# Nanobody swaps against an antibiotic biosynthesis monooxygenase family protein

A surface rich in alanine, glycine and proline offers few side chains to grip, leaving a binder to work with small nonpolar patches, exposed backbone and scattered charges. This site, on an antibiotic biosynthesis monooxygenase family protein from Hyphomicrobiales, posed that problem for a 119-residue nanobody. All structures and binding outcomes here came from computation, not measurement.

Target sequence: MQCIAAKEQTREVATEVTVINKFAISPEAIDAFLAEFRAHRDLLAAQPGFLDGALYRKVDGPGRFTIVNLARWGSVEALRSARDALVRAYAARGEDPSSAYRRLGVEADLATYQALESY

Starting nanobody: QVQLVESGGGLVQAGGSLRLSCAASGINDGIYVAGWYRQAPGKERELVAGINLRLGITYYADSVKGRFTISRDNAKNTVYLQMNSLKPEDTAVYYCAAQLRRNRGTVYWGQGTQVTVSS

Backbone model:
């Protein structure tokens, strides 16, 4: 049984993950979206475990998402901890982190990825 | 061997001030992101303040906004938490956590320093 072989000596290196969140946003809502996004980013990026991030605007192509955010984290555990802090901060005001996005009609594709390879 | 060393805790009367320090030792690298957490008896550990030194952004929990300030020294190996207008509910063990610039995938933690605010 692998629980007997709990491997203190094989402590695994934490694996980086990349959050790739894609947003479909009407032109009228972009400024309000960016304000709310920056509030989320400021909380998340100031927490241990955050590596870096980038925000992209679509300039060409038939895809439906207008804005994409990439954020790298040192581990899924660090990301989860940071997201819990975000949820608690909003709950203290009777809200959740997605409340403003829903009011703005933003559609989101939210997922976290691990790199398969770099080239 | 990397260690975070906290100092500056102690006993103080309500309304008083303390300054916590967190120094990274055993390395020749700078701090990238740092945070101060606290845990009172019977409560979950909570993020109090965070700083991303590359982006120059800070985060504060609502309960400490306007009273606490996170900052760093010019060498970027020491992070501070200035705590003003202290209240009995600020009583907790305060923990420093940090990522270093060249090894962002690892979050280091200090052993904690007690802050006790008497009424």
């Amino acid at each position: 049984m692998q629980c007997i072989a709990a491997k203190e000596q094989t402590r695994e290196v934490a694996t980086e993950v990349t959050v790739i969140n894609k947003f479909a946003i009407s032109p009228e809502a972009i400024d309000a979206f960016l304000a709310e996004f920056r509030a989320h980013r400021d909380l998340l990026a100031a927490q241990p475990g955050f590596l870096d991030g980038a925000l992209y605007r679509k300039v060409d192509g038939p895809g439906r998402f207008t804005i994409v955010n990439l954020a790298r984290w040192g581990s899924v555990e660090a990301l989860r901890s940071a997201r819990d802090a975000l949820v608690r901060a909003y709950a203290a005001r009777g809200e959740d982190p997605s409340s403003a996005y829903r009011r703005l009609g933003v559609e989101a594709d939210l997922a976290t990825y691990q790199a398969l390879e770099s080239y | 061997q990397v260690q975070l060393v906290e100092s500056g805790g102690g006993l103080v009367q309500a309304g008083g001030s303390l300054r916590l320090s967190c120094a990274a030792s055993g390395i020749n690298d700078g701090i990238y992101v740092a945070g101060w957490y606290r845990q009172a008896p019977g409560k979950e550990r909570e993020l109090v303040a965070g700083i991303n030194l590359r982006l120059g952004i800070t985060y504060y929990a609502d309960s400490v906004k306007g009273r606490f300030t996170i900052s760093r020294d010019n060498a970027k190996n020491t992070v501070y938490l200035q705590m003003n207008s202290l209240k009995p509910e600020d009583t907790a063990v305060y923990y420093c956590a940090a990522q270093l610039r060249r090894n962002r995938g690892t979050v280091y933690w200090g052993q904690g320093t007690q802050v006790t605010v008497s009424s």

Numbering is sequential along each chain, with no antibody scheme. The starting design centered on target residues D42 to L51, with binder V33, Y37, Q99 and V107 gathered around the target's P48. Each candidate was made from the running best and compared with it.

## N52L, R54Q and T58S

The CDR2 swaps N52L, R54Q and T58S together ranked far worse. N52 had hydrogen-bonded to the backbone of target A45, while R54 and T58 only grazed target D52 and A46. Leucine cannot make that side-chain bond, but the candidate had no reliable pose, and blame could not be divided among the swaps.

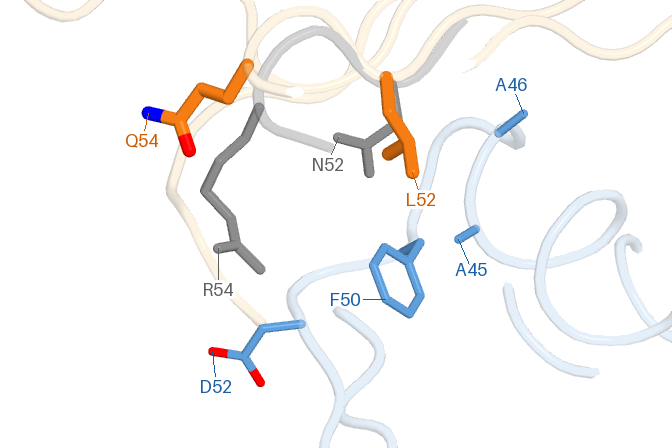
N52L and R54Q overlaid on the earlier pose near target A45, A46, F50 and D52, with old side chains gray, new ones orange and target residues blue. Here and below, any dashes link polar atoms that lie close in one sampled model; the text counts only contacts that most of the models share.

## G50N

With G50N in CDR2, predicted affinity was far lower. The glycine had lain lightly against target A46, and the asparagine version could not be placed with confidence. There was probably too little room for its side chain.

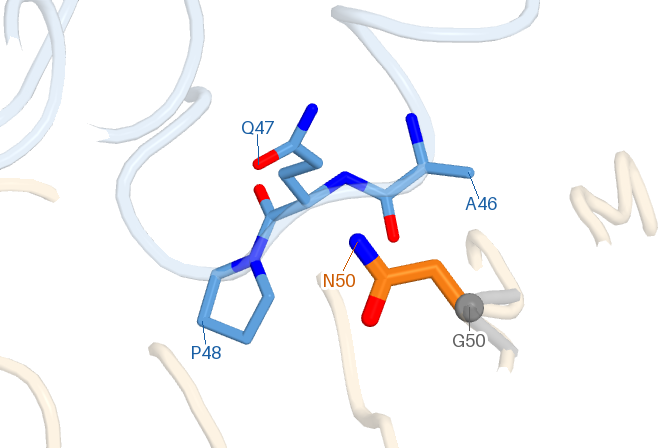
G50N overlaid on the earlier pose beside target A46, Q47 and P48.

## L55W, Q99P and V107L

Combining L55W in CDR2 with Q99P and V107L in CDR3 was predicted to be very harmful. L55 had brushed target A45 and F50, V107 had rested on target P48, and Q99 had hydrogen-bonded to the backbone of target G49 and F50. No dependable complex emerged. Losing the glutamine amide, stiffening the loop or adding bulk could each have contributed.

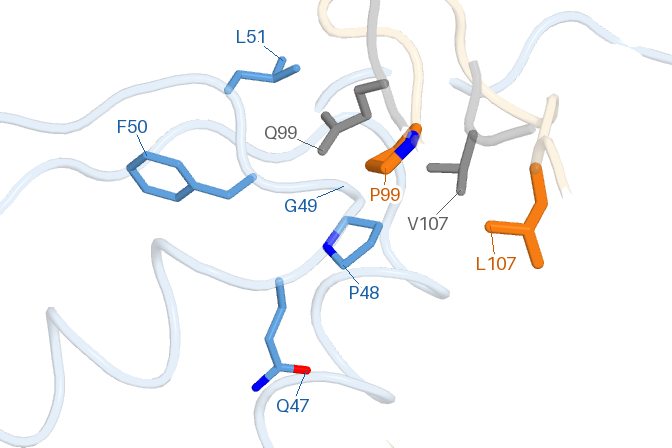
Q99P and V107L overlaid on the earlier pose along target Q47 to L51.

## V33G

V33G in CDR1 ranked better and became the running best. Valine had pressed against target A46, Q47 and P48, whereas glycine only skimmed P48. Elsewhere, binder L55 settled on target F50 and binder E44 on target R88, although binder Y32 lost its packing against target L51. Removing the branched side chain may have let the surrounding surfaces fit more comfortably.

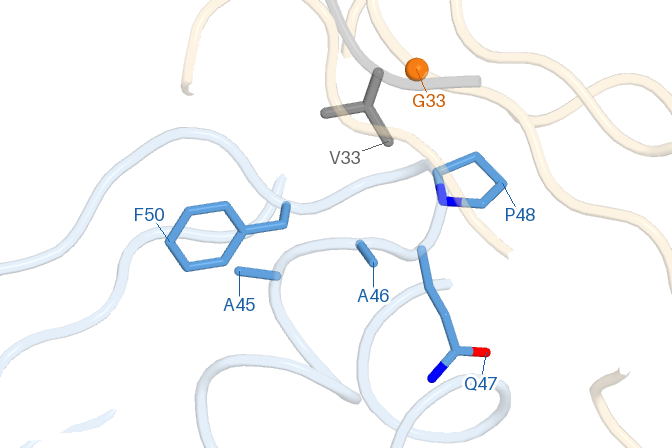
V33G beside target A45 to P48 and F50.

## Q99N

Predicted affinity was higher again with Q99N, which was carried forward. In the running best, Q99 had lain against target P48 and G49 and hydrogen-bonded to the G49 backbone. Asparagine kept only the P48 contact, and binder L47 left target A85. A shorter amide might fit more easily here, but these losses did not explain the gain.

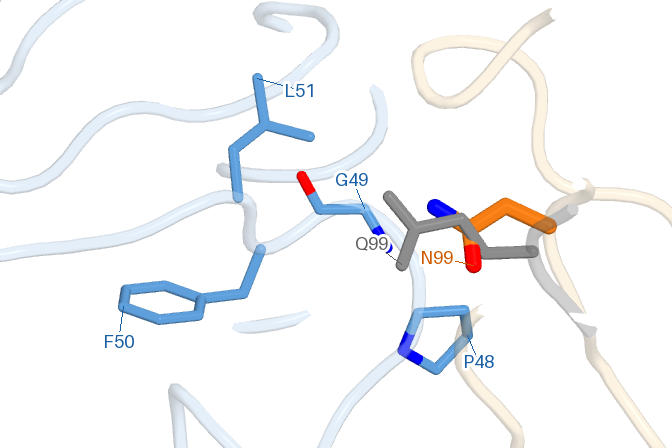
Q99N beside target P48, G49, F50 and L51.

## I57R, N103L and Y108F

I57R in CDR2, with N103L and Y108F in CDR3, ranked about the same and was not kept. Arginine replaced packing against target D42 with a salt bridge, but also approached the like charge of target R41. Position 103 lost a faint contact with target E12, and 108 stayed clear of the target. Binder N99 gained a hydrogen bond to target G49, while the links from binder N52 to target A45 and binder D62 to target R93 disappeared. Gains and losses may have canceled.

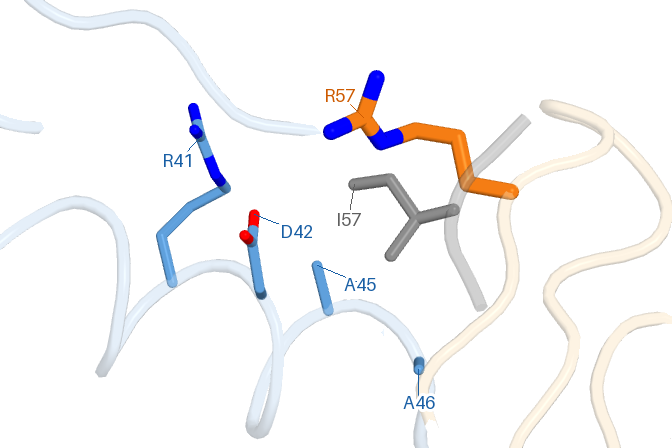
I57R near target R41, D42, A45 and A46.

## R101P

R101P in CDR3 was predicted to be harmless, with no gain, so the running best stood. Neither residue made lasting contact with the target, and the loop apparently tolerated proline's restricted backbone.

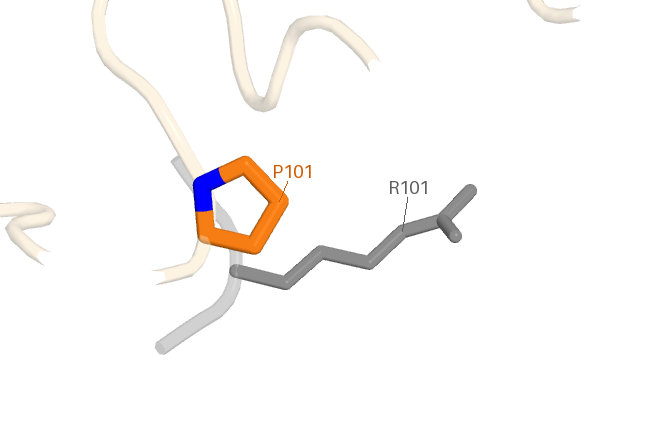
R101P, with no target residue close enough to show.

## G33L, L55I and Y108I

The candidate carrying G33L, L55I and Y108I ranked far worse. G33 had skimmed target P48, L55 had leaned on target F50, and Y108 had no persistent contact. With no trustworthy pose, crowding at 33 was a plausible cause but could not be separated from the other swaps.

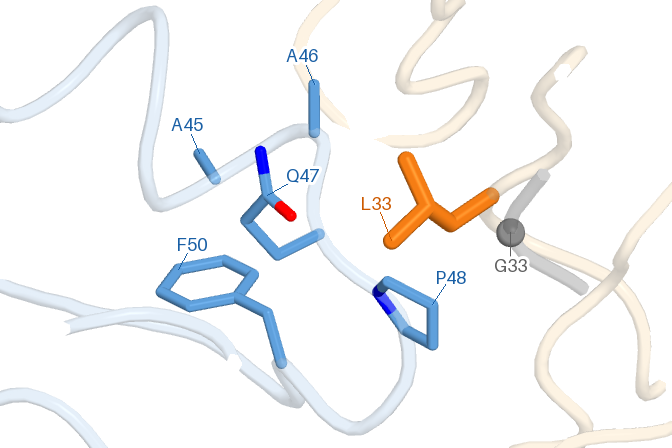
G33L near target A45 to P48 and F50.

## N103D

N103D left predicted affinity essentially unchanged and was set aside. Asparagine had only grazed target E12, and aspartate made no sustained contact, suggesting that this CDR3 position contributed little.

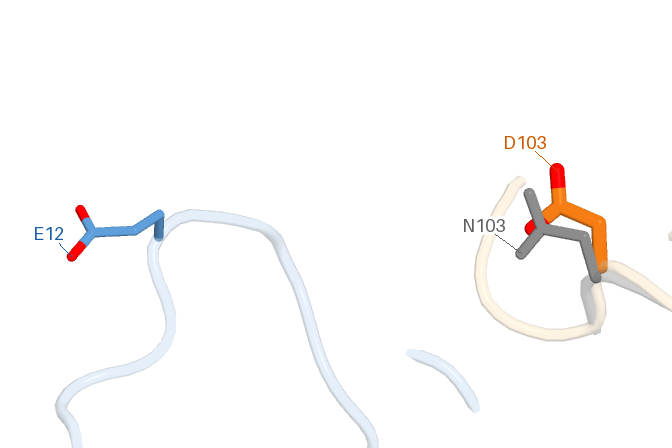
N103D near target E12.

## G105S

G105S in CDR3 ranked worse. The glycine backbone had hydrogen-bonded to target S75, whereas serine bonded to target E16 and lay against target G74. Binder L47 regained target A85, but binder R104 lost its packing on target L51. The new contacts seemingly did not repay the disturbance to the loop.

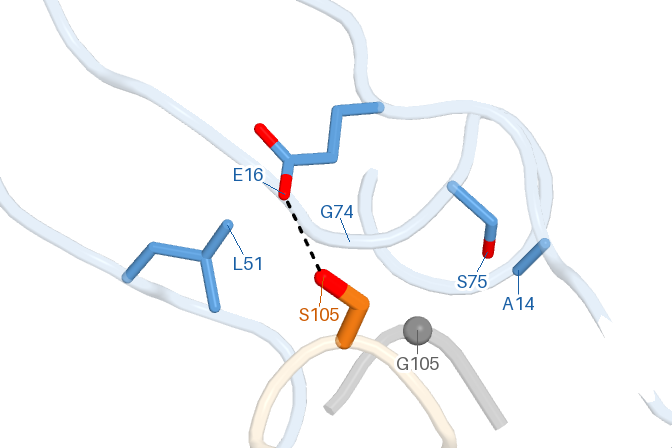
G105S among target A14, E16, L51, G74 and S75.

## Y59L

Predicted affinity was lower with Y59L in CDR2. Tyrosine had rested on target L43, and leucine reached both L43 and D42, so no lost contact explained the drop. A broad aromatic ring may cover this helix better.

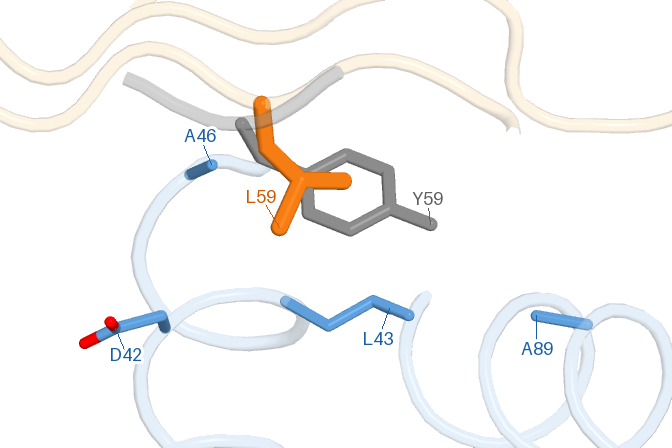
Y59L near target D42, L43, A46 and A89.

## A97R

A97R, at the base of CDR3, was predicted to be very harmful. Alanine had just reached target P48, and the arginine candidate had no credible pose. A long, charged side chain probably could not fit so near the nonpolar proline ring.

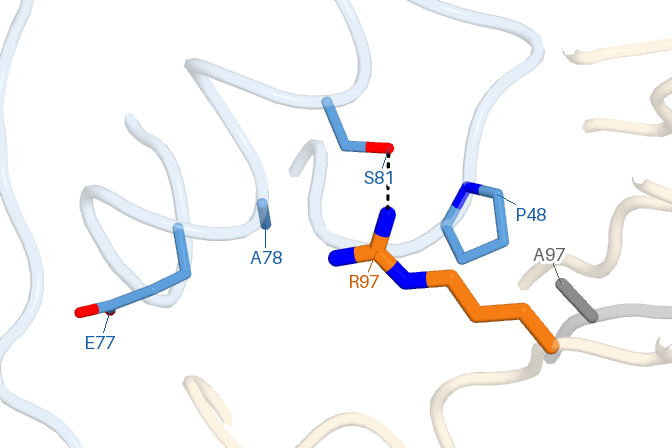
A97R near target P48, E77, A78 and S81.

## Y32F, G35E and I51F

Y32F and G35E in CDR1, combined with I51F in CDR2, ranked far worse. Y32 had lightly touched target F50 and L51, G35 had bordered target P48, and I51 had shared a backbone hydrogen bond with target A46. The binding mode became uncertain. Burying glutamate beside P48 could be costly, though no swap was tested alone.

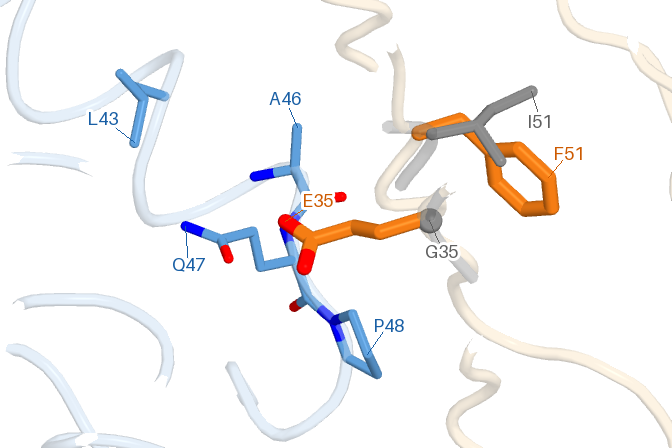
G35E and I51F overlaid on the earlier pose near target L43, A46, Q47 and P48.

## L53V, L100F and R101P

L53V in CDR2, with L100F and R101P in CDR3, gave higher predicted affinity, and all three entered the running best. None of these positions held a steady target contact before or after. However, binder N52 and N99 gained hydrogen bonds to the backbone of target F50 and G49, respectively, while binder D62 lost its salt bridge to target R93. This suggested an indirect effect on loop shape. R101P alone had been neutral, pointing to the other swaps or the combination.

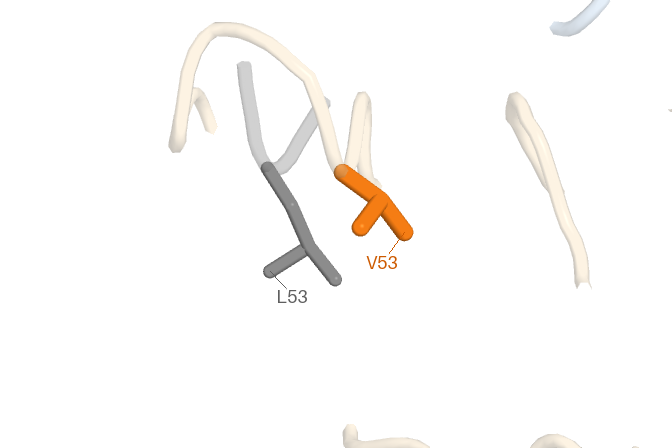
L53V, with no target residue close enough to show.

## G105S on the updated design

Repeated on the new running best, G105S again ranked worse. Serine traded the backbone bond to target S75 for one to the target G74 backbone, plus packing on G74 and A14. Binder V107 lost target A78, while binder E44, L47 and D62 gained contacts with target R88, A85 and R93, respectively. Both serine candidates lost the S75 bond, suggesting that glycine permitted the preferred loop geometry.

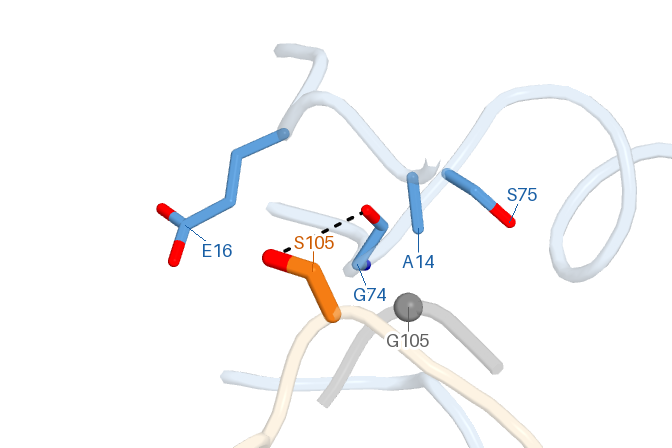
G105S among target A14, E16, G74 and S75.

## G33V, I51R and Y59F

Together, G33V, I51R and Y59F were predicted to be harmful. Valine restored packing on target A46, Q47 and P48, but position 51 lost its backbone bond to A46, and phenylalanine kept target L43 without D42. Binder N52 and N99 lost their bonds to the target backbone, and N99 left P48. New contacts from binder Y37, I57 and D62 apparently did not compensate. The result agreed with the earlier preference for G33 without isolating it.

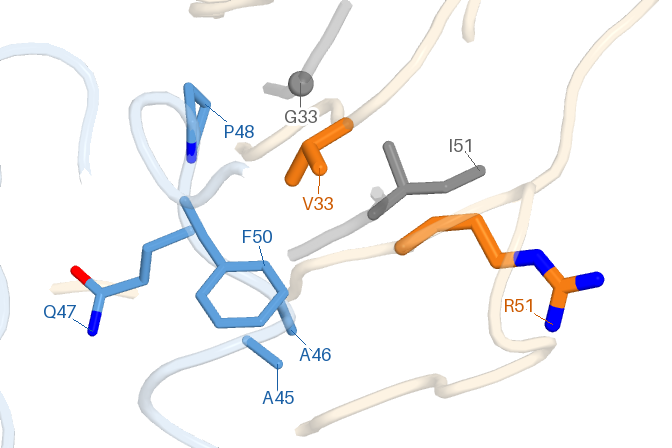
G33V and I51R near target A45 to P48 and F50.

## Y32W, G33A and I51P

Predicted affinity was far lower for Y32W, G33A and I51P, and no convincing pose was found. Y32 had packed against target L51 and hydrogen-bonded to its backbone, G33 had skimmed target P48, and I51 had paired with the target A46 backbone. Proline could have disrupted that pairing, or the larger CDR1 residues could have spoiled the fit.

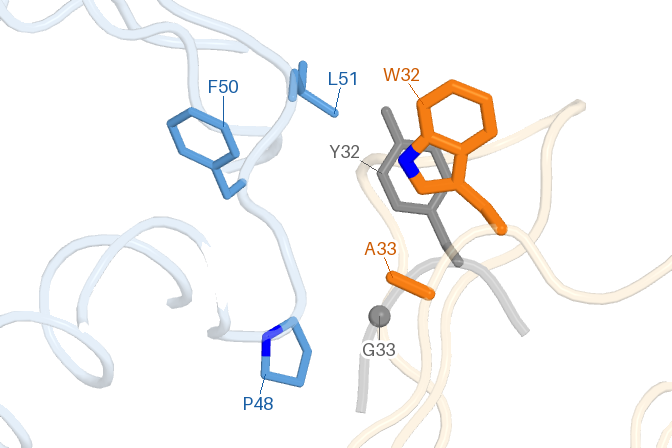
Y32W and G33A near target P48, F50 and L51.

## The resulting design

The overall best carried V33G, L53V, Q99N, L100F and R101P. It ranked far better than the start, with a confidently predicted interface.

Final nanobody: QVQLVESGGGLVQAGGSLRLSCAASGINDGIYGAGWYRQAPGKERELVAGINVRLGITYYADSVKGRFTISRDNAKNTVYLQMNSLKPEDTAVYYCAANFPRNRGTVYWGQGTQVTVSS

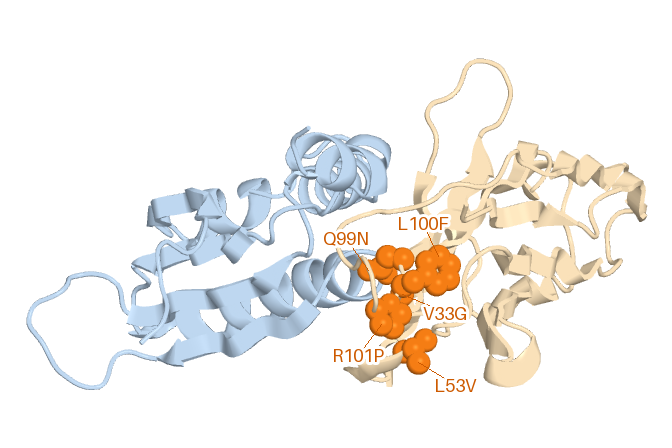
The final complex, with the target pale blue, the binder pale orange and side chains differing from the start as orange spheres.

## What this target wants

The predictions favored a close fit around target P48 and hydrogen bonds to the nearby backbone. Binder I51 paired with target A46 through its own backbone, while the short amides N99 and N52 reached target G49 and F50, and Y32 reached target L51. Binder G105 added a backbone bond to target S75.

Nonpolar packing came from binder L47 and Y59 on target L43, I57 on target A46, L55 on target F50, and V107 on target P48 and A78. At 59, tyrosine was preferred to leucine. Binder E44, R54 and R104 formed salt bridges with target R88, D52 and E16, respectively, though their individual worth was untested.

The clearest predicted preference was for small residues: glycine at binder 33, 50 and 105, alanine at 97, and asparagine over glutamine at 99. The predictions argued against adding bulk there and, less directly, against replacing I51, which was only changed alongside other swaps. Extra contacts alone were a poor guide, while changes to loop residues away from the target could be predicted to help.